User: How can a binder cover exposed hydrophobic side chains on a helical surface while accommodating the charges around them? The target is large ribosomal subunit protein uL29c from Phaeodactylum tricornutum, and the binder is a 79-residue minibinder.

Target: MSLPAFTEISSFSNTEISVAIIETENQLFNLRFKKATRQSFKSHEIKNAKRRLAQLKTLLSLRLENLDQKDDNLINTLITN

Starting binder: PSLRMKIAKLLMDLTAEAARILMGQPISREELERIIIERFERGAKEIGVDPELARENAPIIARRMIDDVEAVLEERANQ

Backbone model:
């Protein structure tokens, strides 16, 4: 139950994954800032944010080969000789 | 890695950069487009894309990328 739900993110678009990565990085920065300034935080929040970030980055790397049709058209234009 | 894979990686990296900028600071649409265009043209040259093709397509790529990021951010704000 505490493990990140991979099925939740597996349906994300590549843009949604990119945004989620940045949001999680911001969350992680805020948690570390709270720790550094002695504000309230839970240690599991940092660990969970790190795990989610790793999952999102792995999923984005796997999506390199599976761009949607719109990205394929742009890529083809840049390659055409 | 193929040129296709290098372009895909460049596009993924720029999408994250656009998201980081939009989430981190007030910025005009024009300034964000300029940053992404410049970054795309530089990255495209480094990986071997024809500089003329990169320049011709950079504005469309940047606009679509920013539109996509903004749409995602709006949807998440409404949840």
């Amino acid at each position: 139950m505490s493990l990140p739900a991979f099925t939740e993110i597996s349906s994300f678009s590549n843009t949604e994954i990119s945004v989620a990565i940045i949001e999680t990085e911001n969350q992680l920065f805020n948690l570390r800032f709270k720790k550094a300034t002695r504000q309230s935080f839970k240690s599991h929040e940092i660990k969970n944010a790190k795990r989610r970030l790793a999952q999102l980055k792995t999923l984005l790397s796997l999506r390199l080969e599976n761009l949607d049709q719109k990205d394929d058209n742009l890529i083809n234009t840049l390659i055409t000789n | 890695p193929s040129l296709r894979m290098k372009i895909a990686k460049l596009l993924m990296d720029l999408t994250a950069e656009a998201a980081r900028i939009l989430m981190g600071q007030p910025i005009s649409r024009e300034e964000l487009e300029r940053i992404i265009i410049e970054r795309f043209e530089r990255g495209a040259k480094e990986i071997g894309v024809d500089p003329e093709l990169a320049r011709e397509n950079a504005p469309i790529i940047a606009r679509r990328m920013i539109d996509d990021v903004e749409a995602v951010l709006e949807e998440r704000a409404n949840q």

Advisor: It has to balance close packing against the cost of taking charged groups out of water. Every structure and binding outcome here comes from computation, not experiment.

User: On the binder's first helix, Ile7 touches target Ile75, Leu78 and Ile79, Met12 touches target Leu60 and Leu64, and Ala19 touches target Val19. Do Ile7Met, Met12Phe and Ala19Gly weaken binding?

Advisor: Yes, predicted binding is weaker. Met7 loses target Ile79, Phe12 trades target Leu64 for Asn14 and Ile17, and Gly19 loses target Val19. Poorer packing is plausible, but no single edit can be blamed.

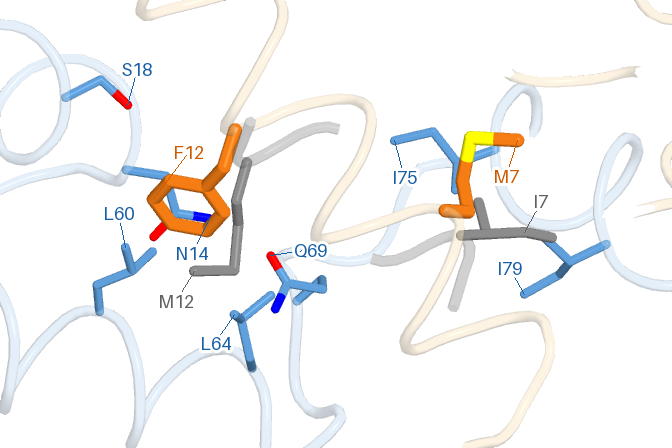
Met12Phe and Ile7Met near target Leu60, Leu64 and Ile75, with old side chains gray, new ones orange and target residues blue. Only one of the repeated predictions is pictured each time, with dashes for its possible hydrogen bonds; the text goes by what most predictions agree on, which may be fewer bonds.

User: Binder Ala8 touches target Leu67, and binder Asp68 touches target Thr15. Do Ala8Lys and Asp68Glu improve complementarity?

Advisor: No, predicted binding is about unchanged. Lys8 hydrogen-bonds to the target backbone at Arg63 and Asn66, and Glu68 to target Thr15, perhaps merely replacing bonds to water.

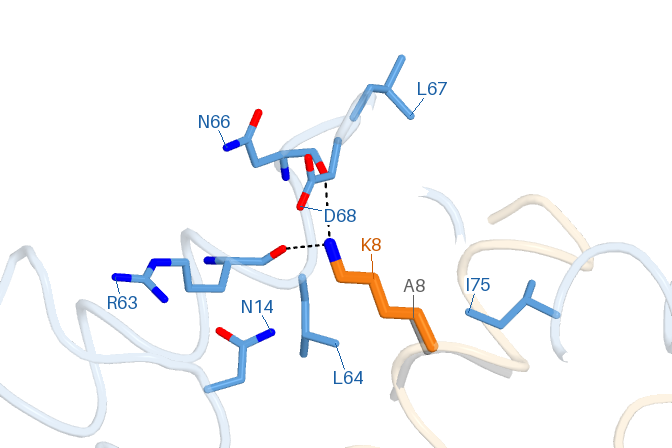
Ala8Lys near target Arg63, Asn66 and Leu67.

User: Binder Lys9 grazes target Leu64, and binder Leu53 grazes target Thr77, Leu78 and Thr80. With only Lys9Gly and Leu53Phe, would binding stay the same?

Advisor: No, it is predicted to decrease. Phe53 rests against target Thr77, Leu78 and Asn81, but glycine may destabilize the binder's first helix.

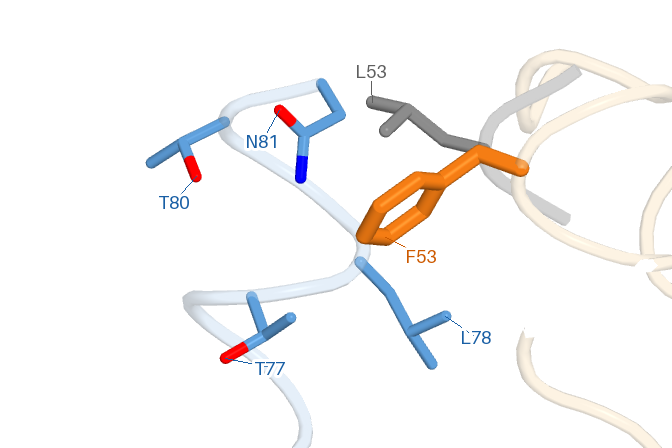
Leu53Phe near target Thr77, Leu78 and Asn81.

User: Binder Arg4 forms a salt bridge with target Asp72, hydrogen-bonds to Asn76 and touches Ile75 and Ile79. Binder Met23 touches target Ile22 and Glu23. Is the Arg4Ile, Met23Ser design a poorer binder?

Advisor: Yes, poorer in the prediction. Ile4 touches target Leu67 and Ile79 without the polar bonds, and Ser23 makes no lasting contact. Either loss could matter.

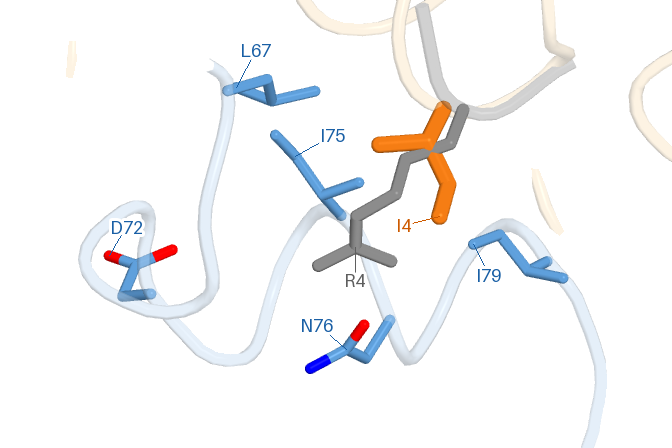
Arg4Ile near target Leu67, Asp72 and Ile79.

User: Binder Met5 meets target Leu64, and binder Ala19 meets target Val19. Is binding worse or better with Met5Val and Ala19Val?

Advisor: Neither; computed binding is similar. Binder Val19 adds target Ile22 while Val5 nearly loses target Leu64, so the effects may cancel.

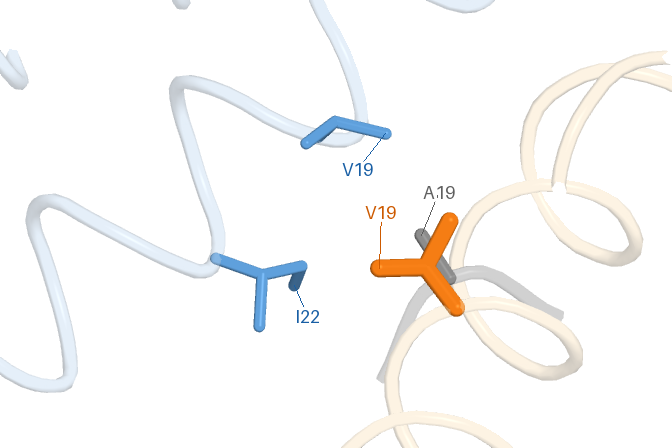
Ala19Val near target Val19 and Ile22.

User: Binder Met23 touches target Ile22 and Glu23, and binder Arg76 pairs with that glutamate. Might Met23Pro and Arg76Lys weaken binding?

Advisor: Not weaker, just about equivalent in the model. Pro23 loses contact, while Lys76 keeps the salt bridge and adds target Val19, possibly compensating.

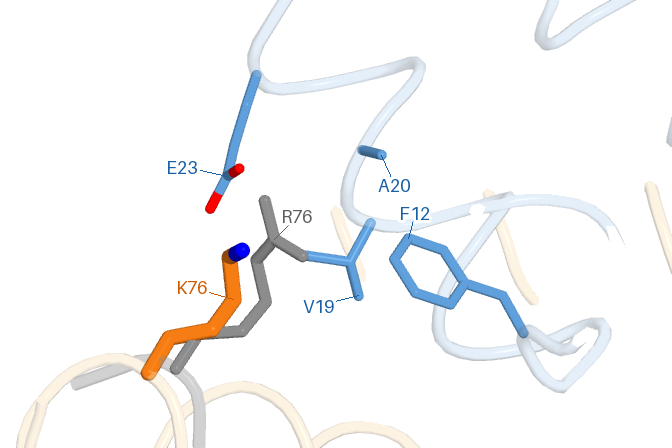
Arg76Lys near target Val19 and Glu23.

User: Binder Leu11 has no stable partner, while Arg76 pairs with target Glu23. Do Leu11Phe and Arg76Ala improve the fit?

Advisor: No, predicted binding holds roughly level. Phe11 reaches target Leu74, Ile75 and Leu78, which may offset the lost salt bridge.

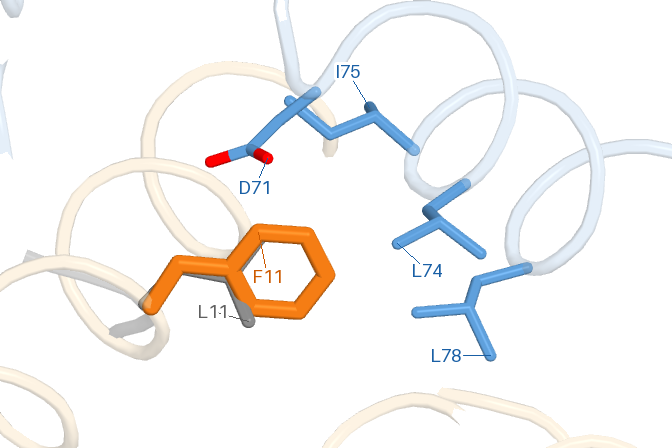
Leu11Phe near target Leu74, Ile75 and Leu78.

User: Phe40, on binder helix two, touches target Leu78. Val69, on helix three, grazes target Thr15 and Val19. Would Phe40Trp and Val69Asp leave binding the same?

Advisor: No, it is expected to fall. Trp40 gains no new partner, and Asp69 puts an unpaired charge near target Thr15, which is probably costly.

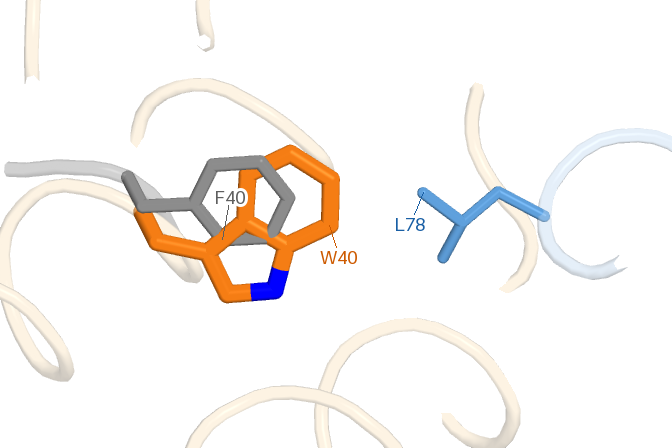
Phe40Trp near target Leu78.

User: Ala16, on binder helix one, skims target Ser18 and Ile22, and Pro26, in a binder loop, has no stable contact. Is the Ala16Leu, Pro26Asp design poorer than the running best, still the starting sequence?

Advisor: No, it is a better predicted binder, and both edits carry forward. Leu16 nestles against target Ser18, Ile21 and Ile22, while Asp26 finds no partner. The added hydrophobic packing is the likelier cause, though neither edit is tested alone.

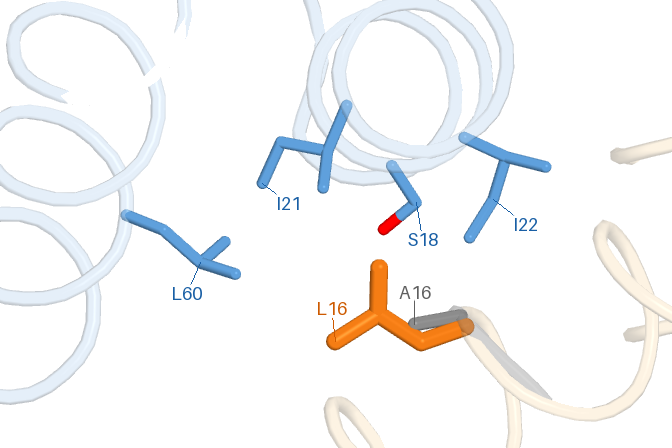
Ala16Leu near target Ser18, Ile21 and Ile22.

User: Binder Arg4 now contacts target Asp68, Ile75, Asn76 and Ile79. Binder Arg20 touches target Ile22, and Arg76 pairs with target Glu23. Is binding worse or better with Arg4Lys, Arg20Gln and Arg76Met?

Advisor: Worse, as modelled. Lys4 pairs with target Asp72 but loses Asn76 and Ile79, Gln20 keeps target Ile22, and Met76 trades its salt bridge for target Val19. The losses may outweigh the gains.

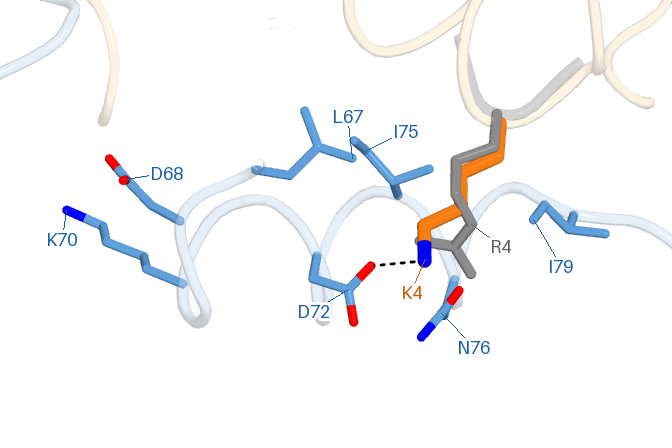
Arg4Lys near target Asp72, Ile75 and Asn76.

User: On binder helix three, Asp68 touches target Thr15, and Val72 touches target Thr15, Glu16 and Val19. Do Asp68Asn and Val72Gln make a weaker binder?

Advisor: Yes, far weaker by prediction. Asn68 keeps target Thr15, but Gln72 loses it. A polar amide may suit this close-packed spot badly, although removing the neighboring charge could contribute.

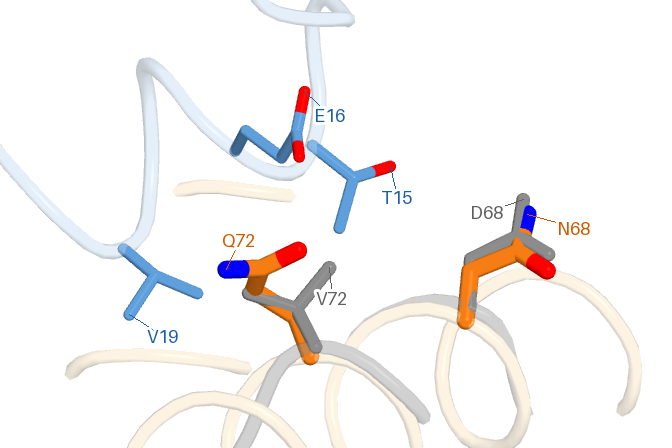
Val72Gln and Asp68Asn near target Thr15, Glu16 and Val19.

User: Binder Arg4 hydrogen-bonds to target Asn76, and Arg20 leans on target Ile22. Do Arg4Leu and Arg20Ala improve complementarity?

Advisor: No, predicted binding worsens. Leu4 keeps target Ile75 and Ile79 but loses Asp68 and Asn76, and Ala20 still touches target Ile22. Removing two positive charges near acidic target residues may hurt.

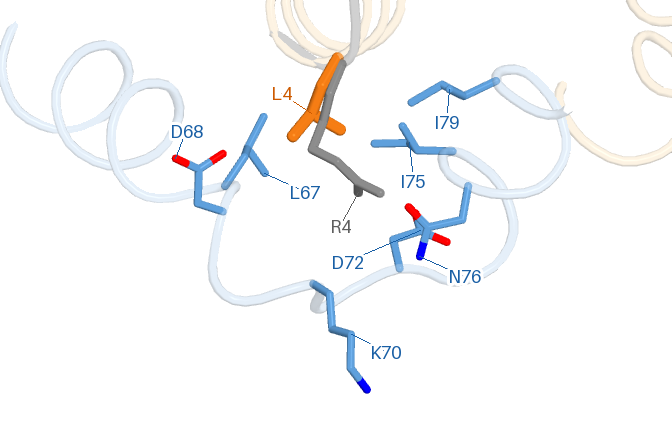
Arg4Leu near target Ile75, Asn76 and Ile79.

User: Binder Met5 now touches target Asp68, and Arg20 touches target Ile22. If Met5Ala and Arg20Val were the only differences, would binding hold?

Advisor: No, computed binding drops sharply. Ala5 only brushes target Leu67, and Val20 keeps target Ile22. The contacts hardly explain so large a drop; valine's low helix propensity may contribute.

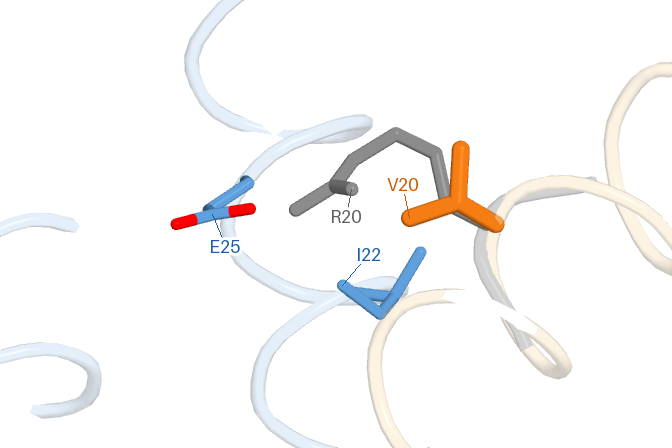
Arg20Val near target Ile22 and Glu25.

User: Binder Arg4 and Met5 both touch target Asp68, and Val72 covers target Thr15, Glu16 and Val19. Is the Arg4Asp, Met5His, Val72Asn design poorer than the running best?

Advisor: Yes, a poorer predicted binder. Asp4 scarcely reaches the target, His5 meets target Leu64, and Asn72 loses target Thr15. Short polar side chains probably cover these patches poorly.

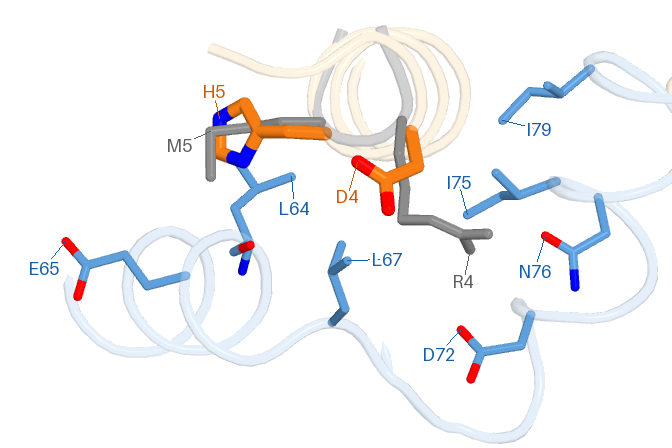
Arg4Asp and Met5His near target Leu64, Leu67 and Ile75.

User: Binder Leu53 touches target Leu78 and Asn81, and Arg76 pairs with target Glu23. Is binding worse or better with Leu53His and Arg76Phe?

Advisor: Neither; the prediction is about the same. His53 hydrogen-bonds to target Thr80's backbone. Phe76 contacts target Phe12, Glu16, Val19 and Ala20, so packing may substitute for the salt bridge.

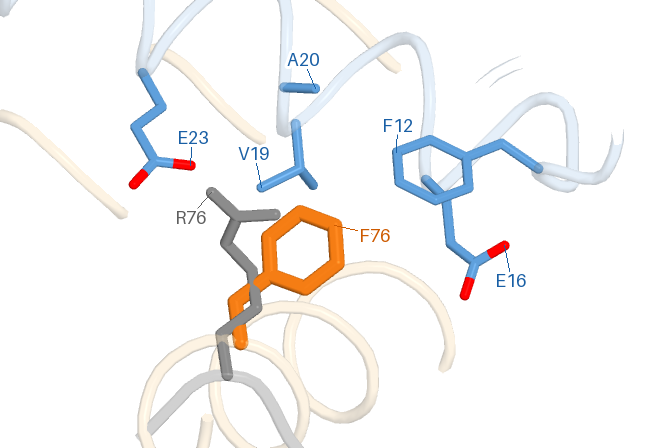
Arg76Phe near target Phe12, Val19 and Glu23.

User: Binder Arg20 meets target Ile22, and Val72 meets target Thr15, Glu16 and Val19. Might Arg20Trp and Val72Trp weaken binding?

Advisor: Yes, predicted binding is far weaker. No reliable bound arrangement emerges, so the new contacts are unknown. Tryptophan may be too bulky for the valine's space.

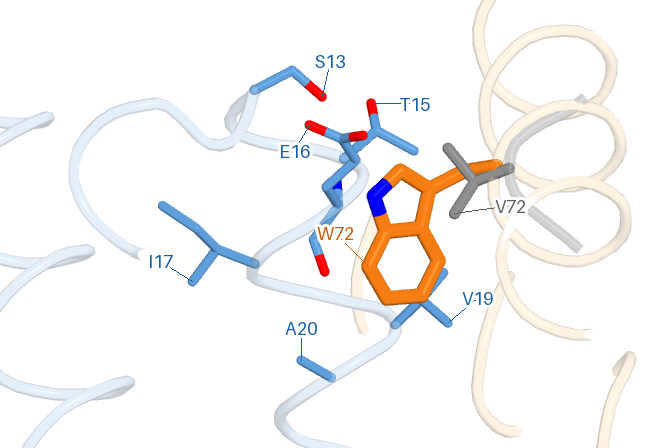
Val72Trp laid onto the earlier design's pose, near target Thr15, Glu16 and Val19.

User: Binder Arg4 contacts target Asp68, Ile75, Asn76 and Ile79, and binder Leu73 touches target Val19. Do Arg4Glu and Leu73Glu improve the fit?

Advisor: No, modelled binding worsens. Glu4 touches target Leu67, Ile75 and Ile79, while Glu73 disengages. Lost packing and repulsion from target aspartates are both plausible.

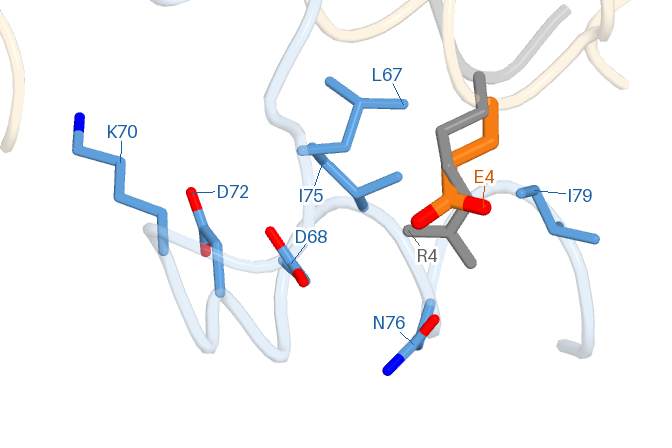
Arg4Glu near target Asp68, Asp72 and Ile75.

User: Binder Arg4 has those same partners, and Arg64, on helix three, has no stable one. With only Arg4Phe and Arg64Glu, would binding stay the same?

Advisor: No, it is predicted to increase, making this the running best. Phe4 spreads across target Leu67, Gln69, Asp72, Ile75 and Ile79, which may help. Glu64 has no lasting contact, but could act through longer-range electrostatics.

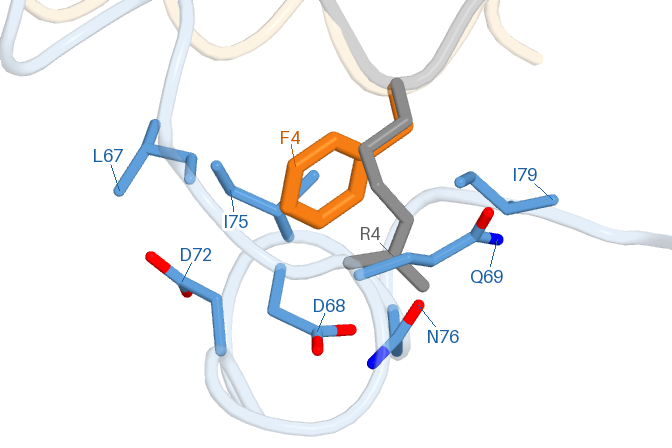
Arg4Phe near target Leu67, Ile75 and Ile79.

User: Binder Phe4 covers that patch, while binder Asp26 and Met65 lack stable contacts. Is the Phe4His, Asp26Pro, Met65Arg design a poorer binder?

Advisor: No, it is predicted to bind better, and all three edits are kept. His4 retains only target Ile75, and Pro26 stays unengaged. Arg65, on helix three, forms a salt bridge with target Asp71, though it also lies near target Lys70, a like charge. That bridge may outweigh the lost packing, but its effect is not isolated.

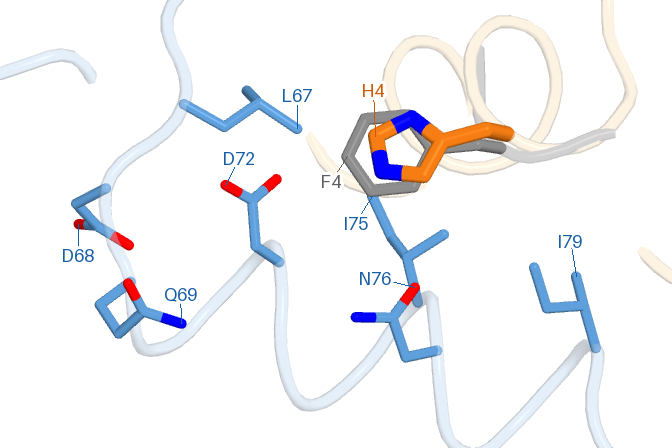
Phe4His near target Leu67, Ile75 and Ile79.

User: Which design is best overall?

Advisor: This last one: PSLHMKIAKLLMDLTLEAARILMGQPISREELERIIIERFERGAKEIGVDPELARENAPIIARERIDDVEAVLEERANQ

It differs from the start by Arg4His, Ala16Leu, Arg64Glu and Met65Arg. Its predicted binding is far better, and its interface is modelled with confidence.

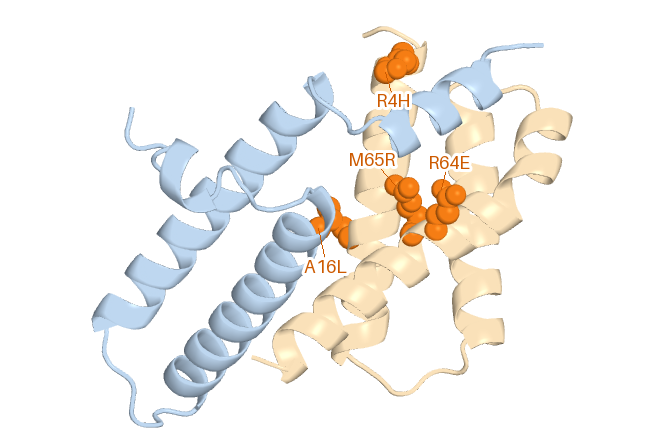
The final complex, with the target pale blue, the binder pale orange and side chains that differ from the start as orange spheres.

User: What does this target want from a binder?

Advisor: The predictions favor hydrophobic packing bordered by matched charges, though grouped edits make each position's role an inference. Binder Leu16 covers target Ile21 and Ile22, while compact Val72 and nonpolar Leu73 cover target Val19. Binder Met12 meets target Leu60 and Leu64, and binder Ile7, Phe40 and Ile61 surround target Leu78.

At the edges, the favored design pairs binder Arg20 with target Glu25, Arg65 with target Asp71, and Asp68 with target Lys70. Binder position 4 takes phenylalanine or histidine in improved designs, and position 76 appears to accept either a positive charge or aromatic packing.

The predictions disfavor designs with polar or bulky residues at binder position 72, acids at 4, 69 or 73, glycine in the first helix, or replacements for Arg20.